Nanobody mutants against an acyl carrier protein

Target, acyl carrier protein from Pseudomonadota: MRNDNGDMPSKDQVIETVLDILVRITGLDEREQLSGATNPAKDLHVDTDDLSVFIAEVERHFHIDAPQVEWFGIDGTIESVSSLVLRHLSK

Starting nanobody, numbered sequentially along the chain: QVQLVESGGGLVQAGGSLRLSCAASGFTFSDYVDWWYRQAPGKEREWVAAIYDLTGRIWYADSVKGRFTISRDNAKNTVYLQMNSLKPEDTAVYYCNVKELYYGYFGTQYWGQGTQVTVSA

Predicted complex (target, then binder):
Amino acid sequence: MRNDNGDMPSKDQVIETVLDILVRITGLDEREQLSGATNPAKDLHVDTDDLSVFIAEVERHFHIDAPQVEWFGIDGTIESVSSLVLRHLSK
Amino acid sequence: QVQLVESGGGLVQAGGSLRLSCAASGFTFSDYVDWWYRQAPGKEREWVAAIYDLTGRIWYADSVKGRFTISRDNAKNTVYLQMNSLKPEDTAVYYCNVKELYYGYFGTQYWGQGTQVTVSA
């Protein structure tokens, strides 16, 4: 997915969007306390159902289809999710 | 405590073969992926092979498909990387890695110390 100018989004822009998706899926109230360093499973105890929806919604929003092995390979932070997204946008 | 110990690295001529081993101990989780990564000087660490223990599904990076084979011996709790038709560009430190999956996705990872593979022209 490209931004309004047709350019590739920055990593910071992807992080903000991924965090907005996370908040929407989980109903968390504390958006400003979240960052690229946040690990939804480890830090916020987001459960299996919400993690599955989160990953699906990230892929749907950015129009990406990342292989399962790549999702297995990230460290679970929002930054790592965002880096995965960027790699697939640049394909 | 989780401990991963690689062995089997060394110097080999181009076209040759090596078999790396990763002996694991001290972990009790059941949902995990075994990995081989490598890092060449001045480059980012990259994965080359993975095996998902629960299903036996295997993945390879394009750069090693058809030349490298990952396998696991559950009796020995050891993961192997058979590397055939080696090229100088395969020269790197090879690391085994285990990623425990939380809820099938995000997890904790563990690294071995690495074993050097050098492929001479």
């Amino acid at each position: 997915m490209r931004n309004d100018n047709g350019d590739m989004p920055s990593k910071d822009q992807v992080i903000e969007t991924v965090l907005d998706i996370l908040v929407r899926i989980t109903g968390l109230d504390e958006r400003e306390q979240l960052s690229g360093a946040t690990n939804p499973a480890k830090d916020l105890h987001v459960d299996t159902d919400d993690l599955s929806v989160f990953i699906a919604e990230v892929e749907r929003h950015f129009h990406i289809d990342a292989p399962q092995v790549e999702w297995f390979g990230i460290d679970g932070t929002i930054e790592s999710v965002s880096s995965l997204v960027l790699r697939h946008l640049s394909k | 405590q989780v401990q991963l110990v690689e062995s089997g690295g060394g110097l080999v001529q181009a076209g040759g073969s090596l078999r790396l081993s990763c002996a694991a101990s001290g972990f009790t989780f059941s949902d995990y992926v075994d990995w081989w990564y490598r890092q060449a000087p001045g480059k980012e660490r990259e994965w080359v092979a993975a095996i998902y223990d629960l299903t036996g599904r295997i993945w390879y990076a394009d750069s090693v498909k058809g030349r490298f084979t990952i396998s696991r011996d559950n009796a020995k709790n050891t993961v192997y990387l058979q590397m055939n038709s080696l090229k100088p560009e395969d020269t790197a430190v090879y690391y085994c890695n285990v990623k425990e999956l939380y809820y099938g996705y995000f997890g904790t990872q563990y690294w071995g110390q690495g074993t050097q593979v050098t492929v001479s022209a």

The structures and their effects on binding are all computed predictions, not measurements.

1. The first swap is Tyr52→Arg, in CDR2, where the tyrosine rests against the target's Phe72. Relative to the starting design, our initial baseline, predicted binding deteriorates. The mutant cannot be placed reliably on the target. A flexible, charged side chain is probably a poor substitute for tyrosine beside that nonpolar ring.

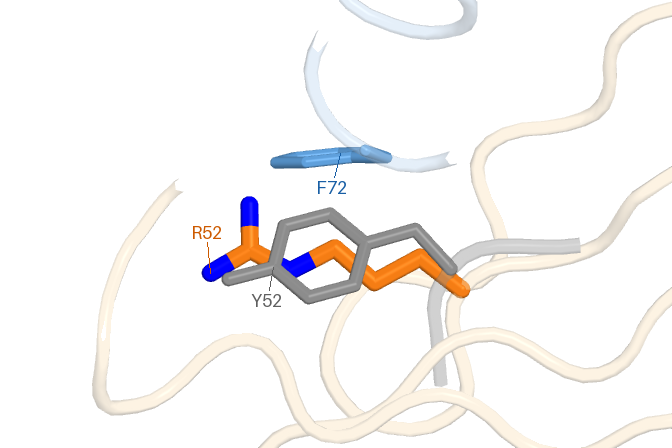
Tyr52→Arg laid onto the earlier pose beside Phe72, with the old side chain gray, the new one orange and target residues blue. Throughout, dashed lines are the polar contacts of just the one model drawn; a bond that most other predictions lack is treated as absent in the text.

2. Trp59→Met replaces a CDR2 indole that lies against the target's Val69 and Phe72. In this mutant, modelled recognition of the target is poorer, and no dependable complex emerges. Methionine is hydrophobic too, so what is missing may be the broad, rigid face of the tryptophan.

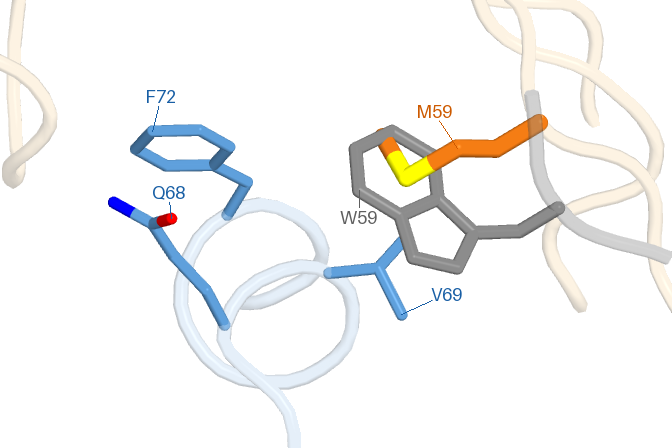
Trp59→Met with the target's Gln68, Val69 and Phe72.

3. Tyr52→Phe removes just the hydroxyl from the ring that meets the target's Phe72. Modelled with the target, the mutant is seemingly a weaker binder, and its pose is uncertain. An aromatic ring alone appears insufficient, although the baseline's contacts do not show what the hydroxyl contributes.

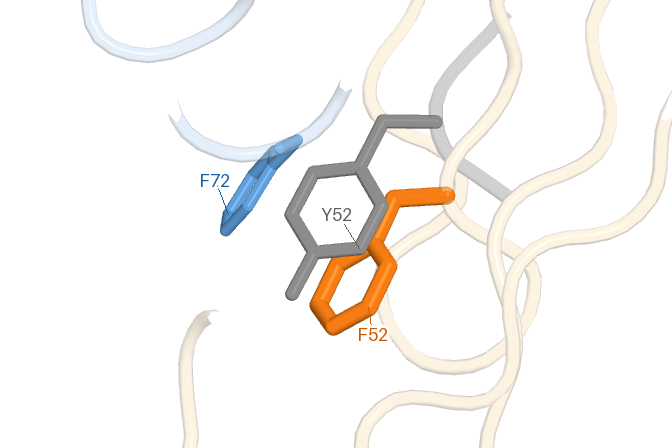
Tyr52→Phe next to the target's Phe72.

4. Gln109→Leu changes a CDR3 residue that only grazes the target's Asp75. Predicted binding improves, and this mutant becomes the baseline. The leucine lies against the target's Ile74 and Asp75, plausibly covering nonpolar surface that glutamine left exposed. The rest of CDR3 adjusts too. Lys99 trades contact with the target's Gly73 for a hydrogen bond to the Ile74 backbone, Tyr103 moves from the target's Thr48 to Ala41, and Tyr105 from its Ile55 to Gln68.

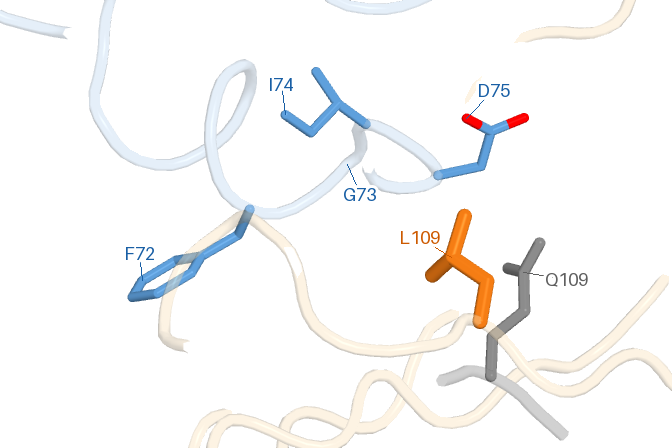
Gln109→Leu with the target's Phe72, Gly73, Ile74 and Asp75.

5. Tyr52→Arg is now made in the Leu109 background, where the tyrosine still contacts the target's Phe72. Predicted recognition is much poorer, again without a trustworthy pose. The gain in CDR3 does not seem to relax the preference for tyrosine here.

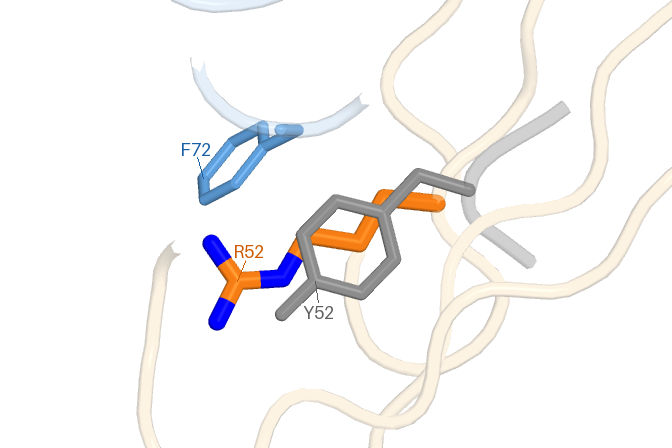
Tyr52→Arg and the target's Phe72.

6. Phe106→Tyr adds a hydroxyl to a CDR3 ring surrounded by the target's Pro40, Leu51, Phe54, Ile55, Ile74, Gly76 and Val81. The residue's backbone also hydrogen-bonds to the target's Asn39. The mutant is modelled as a far weaker binder and finds no convincing placement. This largely hydrophobic pocket probably offers the hydroxyl neither room nor a partner.

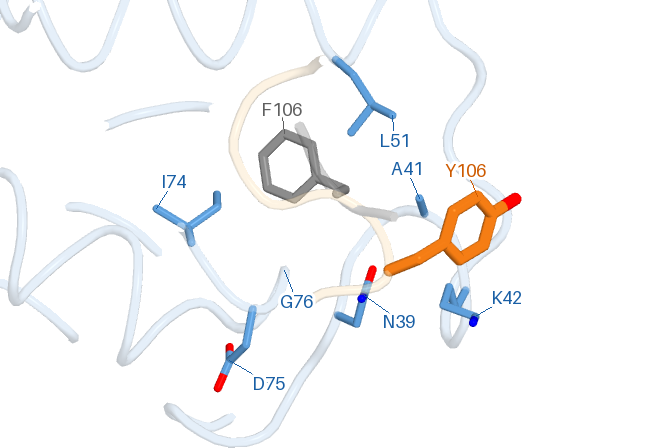
Phe106→Tyr laid onto the earlier pose, among the target's Asn39, Ala41, Leu51, Ile74 and Gly76.

7. Tyr105→Glu puts an acid in place of a CDR3 ring that touches the target's Gln68, Trp71 and Phe72. Predicted binding deteriorates. The glutamate keeps the two aromatic neighbours and reaches the target's Ile55, but leaves Gln68. The binder's Lys99 gains a hydrogen bond to the Phe72 backbone, while its Tyr52 loses touch with that residue. A carboxylate likely sits badly on so nonpolar a patch.

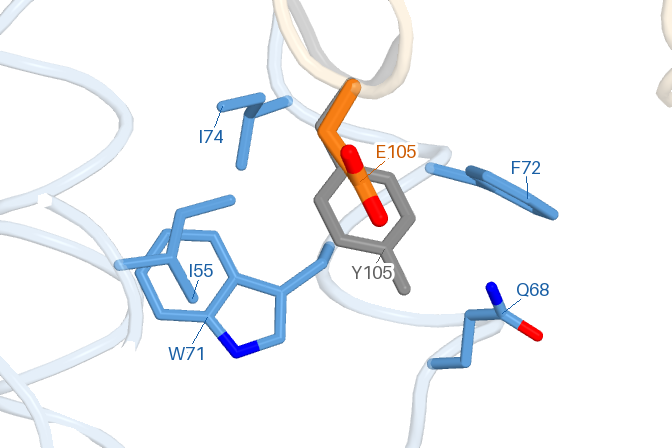
Tyr105→Glu with the target's Ile55, Gln68, Trp71, Phe72 and Ile74.

8. Phe106→Leu substitutes a smaller aliphatic side chain for the ring in the pocket lined by the target's Leu51, Phe54 and Ile74. Modelled recognition is much poorer, and the complex is not reliably defined. Hydrophobicity alone appears insufficient, so the pocket probably selects for shape as well.

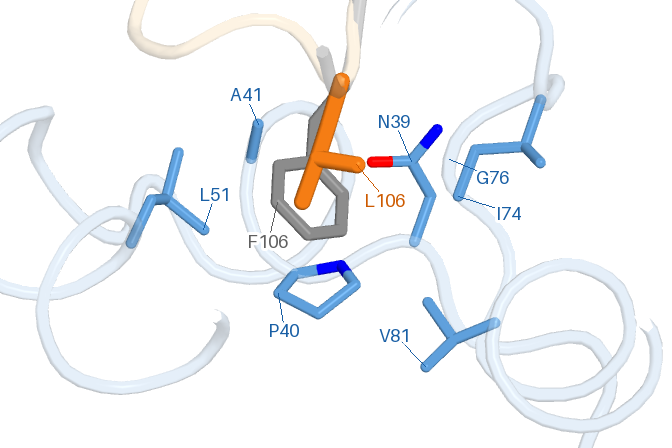
Phe106→Leu among the target's Pro40, Ala41, Leu51, Ile74 and Val81.

9. Tyr103→Ser removes a CDR3 ring that leans on the target's Ala41 and Lys42. The mutant is predicted to be a weaker binder. Serine only brushes the target's Ala41, Thr48 and Leu51, and is presumably too short to cover the same surface. Elsewhere, the binder's Tyr105 picks up the target's Ile55, and its Tyr52 slips off Phe72.

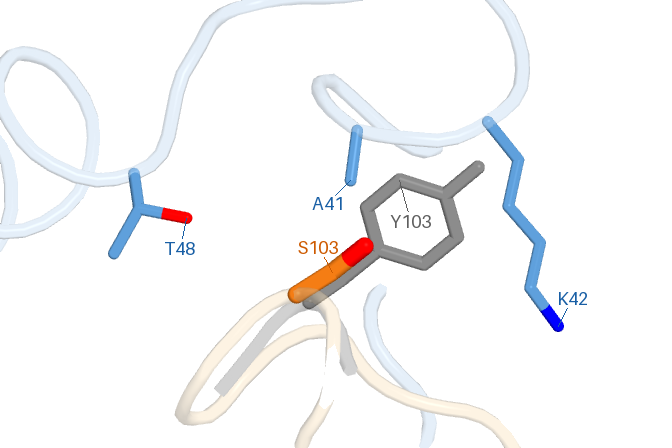
Tyr103→Ser with the target's Ala41, Lys42 and Thr48.

10. Tyr105→Arg brings a positive charge to the position facing the target's Gln68, Trp71 and Phe72. Computed binding deteriorates sharply, and no credible pose remains. Arginine can stack on aromatic rings, but neither charge has served here, which suggests that the site prefers a neutral ring.

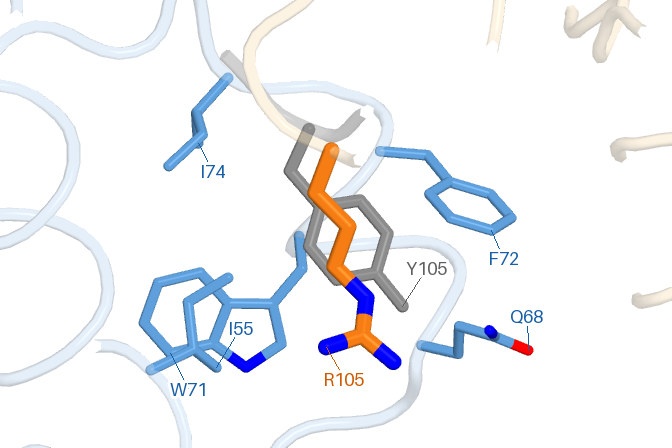
Tyr105→Arg with the target's Ile55, Gln68, Trp71, Phe72 and Ile74.

11. Phe106→Val puts a short, branched side chain where the ring reaches the target's Phe54, Ile55 and Val81. Predicted recognition is far poorer, with the binder's position left uncertain. Valine would likely leave much of the pocket empty.

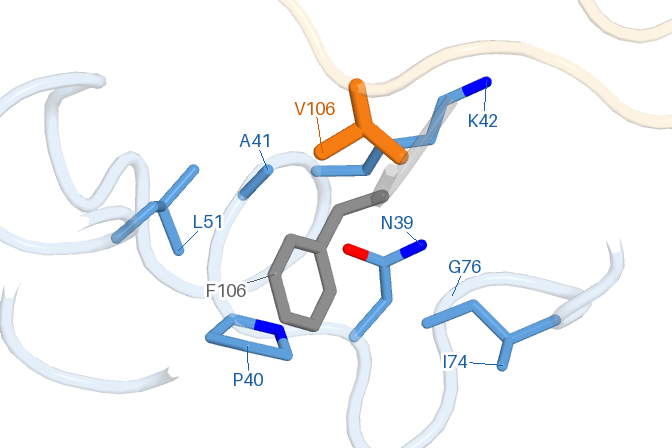
Phe106→Val laid onto the earlier pose, near the target's Asn39, Pro40, Leu51 and Ile74.

12. Arg57→Glu reverses the charge of a CDR2 residue in marginal contact with the target's Gln68. In the modelled complex the mutant is seemingly a stronger binder, so it becomes the baseline, carrying Glu57 and Leu109. Glutamate touches Gln68 just as lightly as arginine did, and the contacts do not explain the gain.

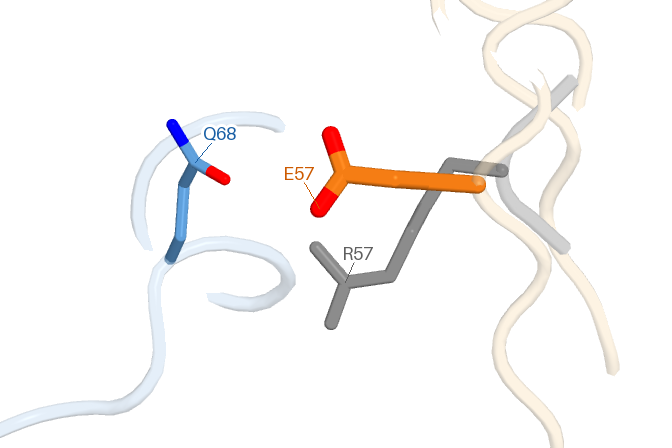
Arg57→Glu beside the target's Gln68.

13. Tyr105→Asn exchanges the ring against the target's Gln68, Trp71 and Phe72 for a small neutral amide. Predicted binding deteriorates. The asparagine hydrogen-bonds to Gln68 and still touches Trp71, and the binder's Lys99 gains a hydrogen bond to the Phe72 backbone. However, position 105 no longer reaches Phe72, and the polar gains apparently do not repay the lost ring.

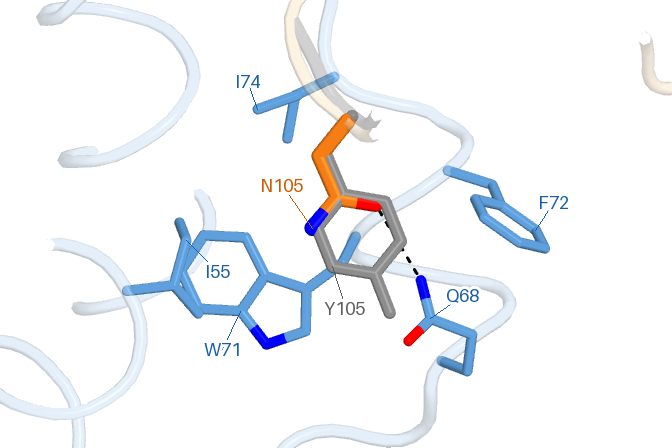
Tyr105→Asn with the target's Ile55, Gln68, Trp71, Phe72 and Ile74.

14. Leu109→Met alters the side chain lying on the target's Ile74 and Asp75. Modelled recognition is better, and the baseline now carries Glu57 and Met109. Methionine keeps both contacts and adds the target's Gly73, probably because its longer, unbranched chain follows the surface more closely. The binder's Lys99 also gains the hydrogen bond to the Phe72 backbone, though mutants 7 and 13 show that this bond does not ensure a predicted gain.

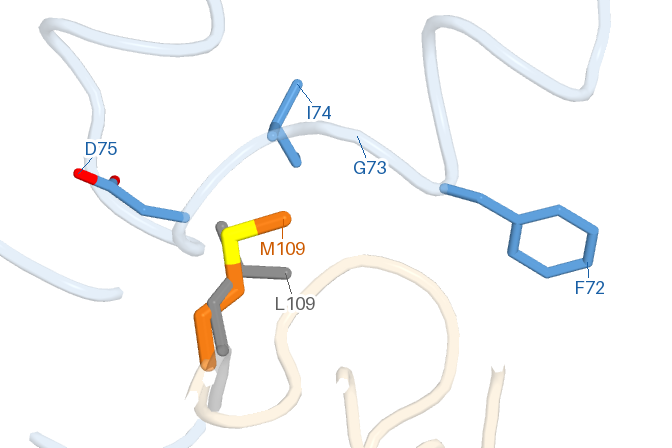
Leu109→Met with the target's Phe72, Gly73, Ile74 and Asp75.

15. Leu101→Phe enlarges a CDR3 residue that contacts the target's Phe72. The mutant is modelled as a much weaker binder. The new ring still meets Phe72, but the binder's Lys99 now merely rests against that residue, having lost the hydrogen bond to its backbone. The extra bulk may disturb an already crowded cluster.

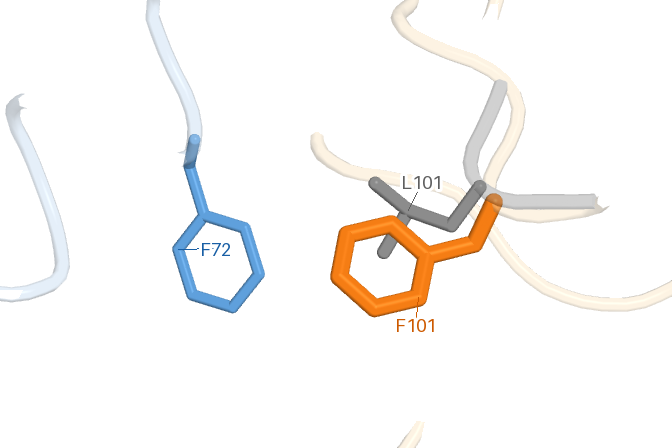
Leu101→Phe beside the target's Phe72.

16. Phe106→Trp offers a larger ring to the pocket that phenylalanine occupies between the target's Pro40, Leu51 and Ile74. Predicted binding deteriorates greatly. The indole keeps most of the pocket contacts, adds the target's Trp71 and Asp75, and hydrogen-bonds to the Trp71 backbone, but Pro40 and the bond to Asn39 are lost. The binder's Tyr103 leaves the target's Lys42 and makes a backbone hydrogen bond to Thr48, while Tyr105 gives up the target's Gln68 for Leu51. Tryptophan seems to fit only by displacing the loop.

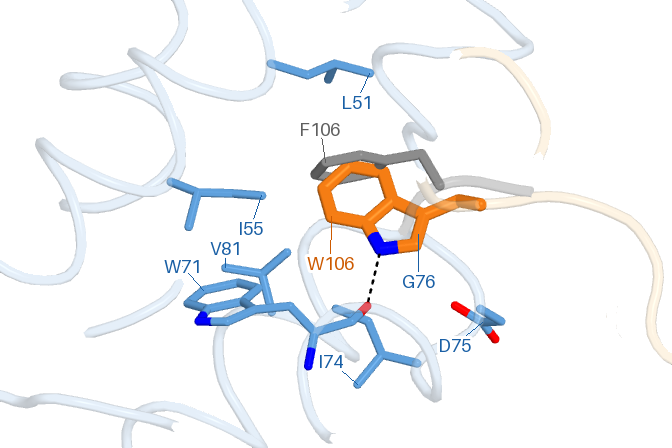
Phe106→Trp among the target's Leu51, Ile55, Trp71, Ile74, Asp75 and Val81.

17. Tyr105→Trp replaces a tyrosine that, in the current baseline, touches the target's Ile55, Gln68, Trp71, Phe72 and Ile74 and hydrogen-bonds to Gln68. Computed recognition is much poorer. Tryptophan retains Ile55, Trp71 and Phe72 but loses Ile74 and all contact with Gln68. Taken with the other swaps here, this suggests a need for both a ring of tyrosine's size and its polar tip.

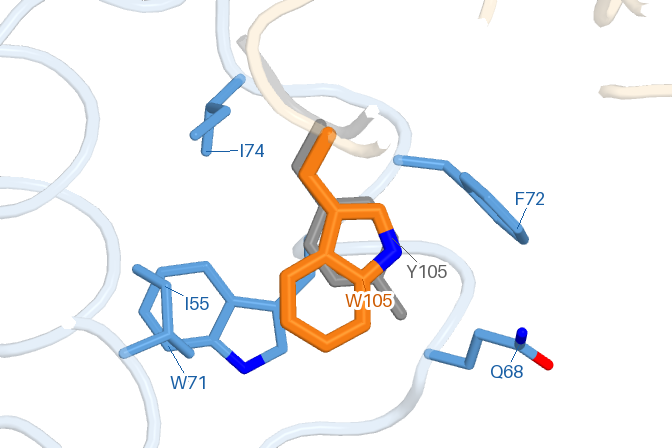
Tyr105→Trp with the target's Ile55, Gln68, Trp71, Phe72 and Ile74.

18. Lys99→Ser shortens the CDR3 residue that hydrogen-bonds to the backbone of the target's Phe72 and Ile74. The mutant is predicted to bind far more weakly. Serine scarcely reaches Phe72 and makes neither bond. The binder's Tyr103 shifts from the target's Ala41 and Lys42 to Thr48. Its Tyr105 loses the bond to the target's Gln68 and meets Ser52, and its Phe106 picks up the target's Trp71. The long lysine probably holds the whole loop in register.

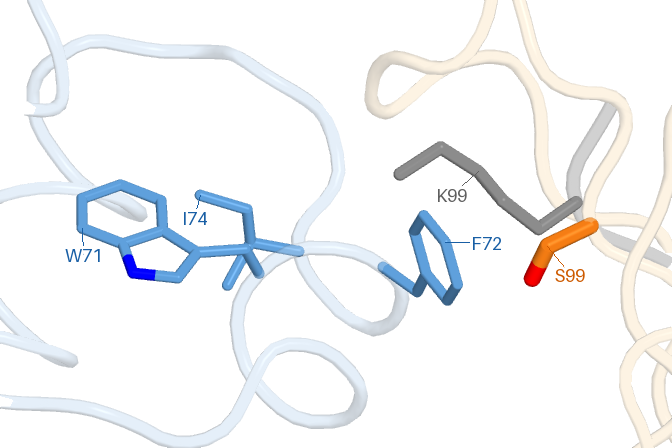
Lys99→Ser with the target's Trp71, Phe72 and Ile74.

19. Gly107→Pro changes a CDR3 glycine that lightly touches the target's Asp75. Predicted binding deteriorates severely, and the mutant has no reliable pose. Proline restricts the backbone and removes its amide hydrogen, which may prevent the turn that seats the binder's neighbouring Phe106.

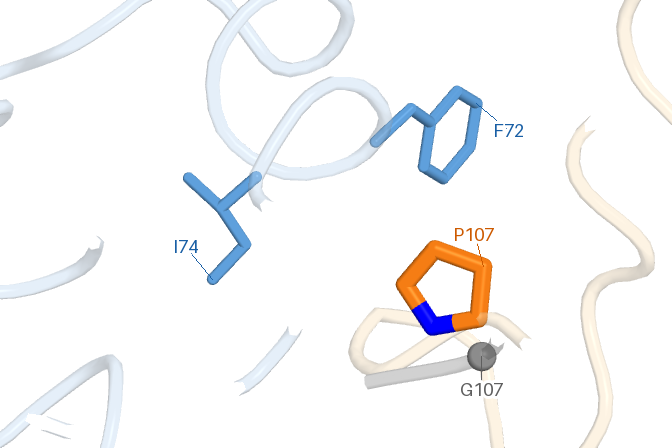
Gly107→Pro near the target's Phe72 and Ile74.

The best design is mutant 14, which differs from the start by Arg57→Glu/Gln109→Met. It is predicted to bind far better than the starting nanobody, and its modelled interface is well defined.

Final sequence: QVQLVESGGGLVQAGGSLRLSCAASGFTFSDYVDWWYRQAPGKEREWVAAIYDLTGEIWYADSVKGRFTISRDNAKNTVYLQMNSLKPEDTAVYYCNVKELYYGYFGTMYWGQGTQVTVSA

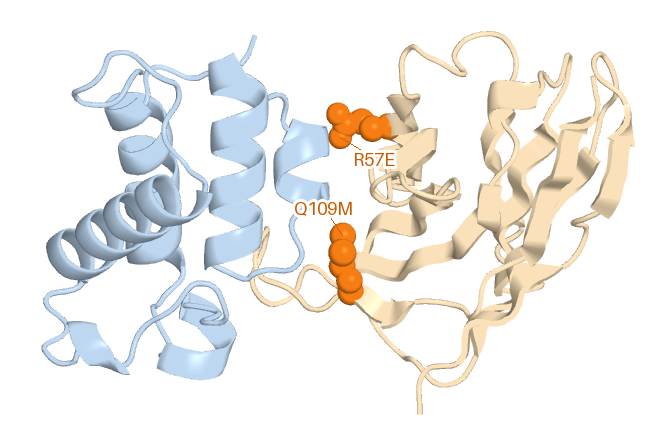
The whole final complex, with the target pale blue, the binder pale orange and the side chains that differ from the start as orange spheres.

The predictions favor a binder that fills the target's hydrophobic pocket and surrounds its Phe72. The pocket, lined by Pro40, Leu51, Phe54, Ile55, Ile74 and Val81, suits phenylalanine at binder position 106; smaller, larger and hydroxylated replacements all fare much worse. The target's Phe72 is enclosed by the binder's Val33, Trp35, Tyr52, Trp59, Leu101 and Tyr105, while Trp35, Trp47 and Trp59 cover the target's Val69. Of those tested, the models prefer tyrosine at 52 and 105, tryptophan at 59 and leucine at 101.

Around this core, they favor the reach of lysine at binder position 99 for bonding to the target's backbone, a ring at 103 against its Ala41 and Lys42, and a flexible hydrophobic chain at 109 along its Gly73 to Asp75. Glutamate at 57 is preferred to arginine, for reasons that remain unclear. The binder's Thr108 also hydrogen-bonds to the target's Lys42, but is untested. The predictions argue against charged replacements for the tyrosines beside Phe72, extra bulk at 101, 105 or 106, trimming 99 or 103, and proline at 107.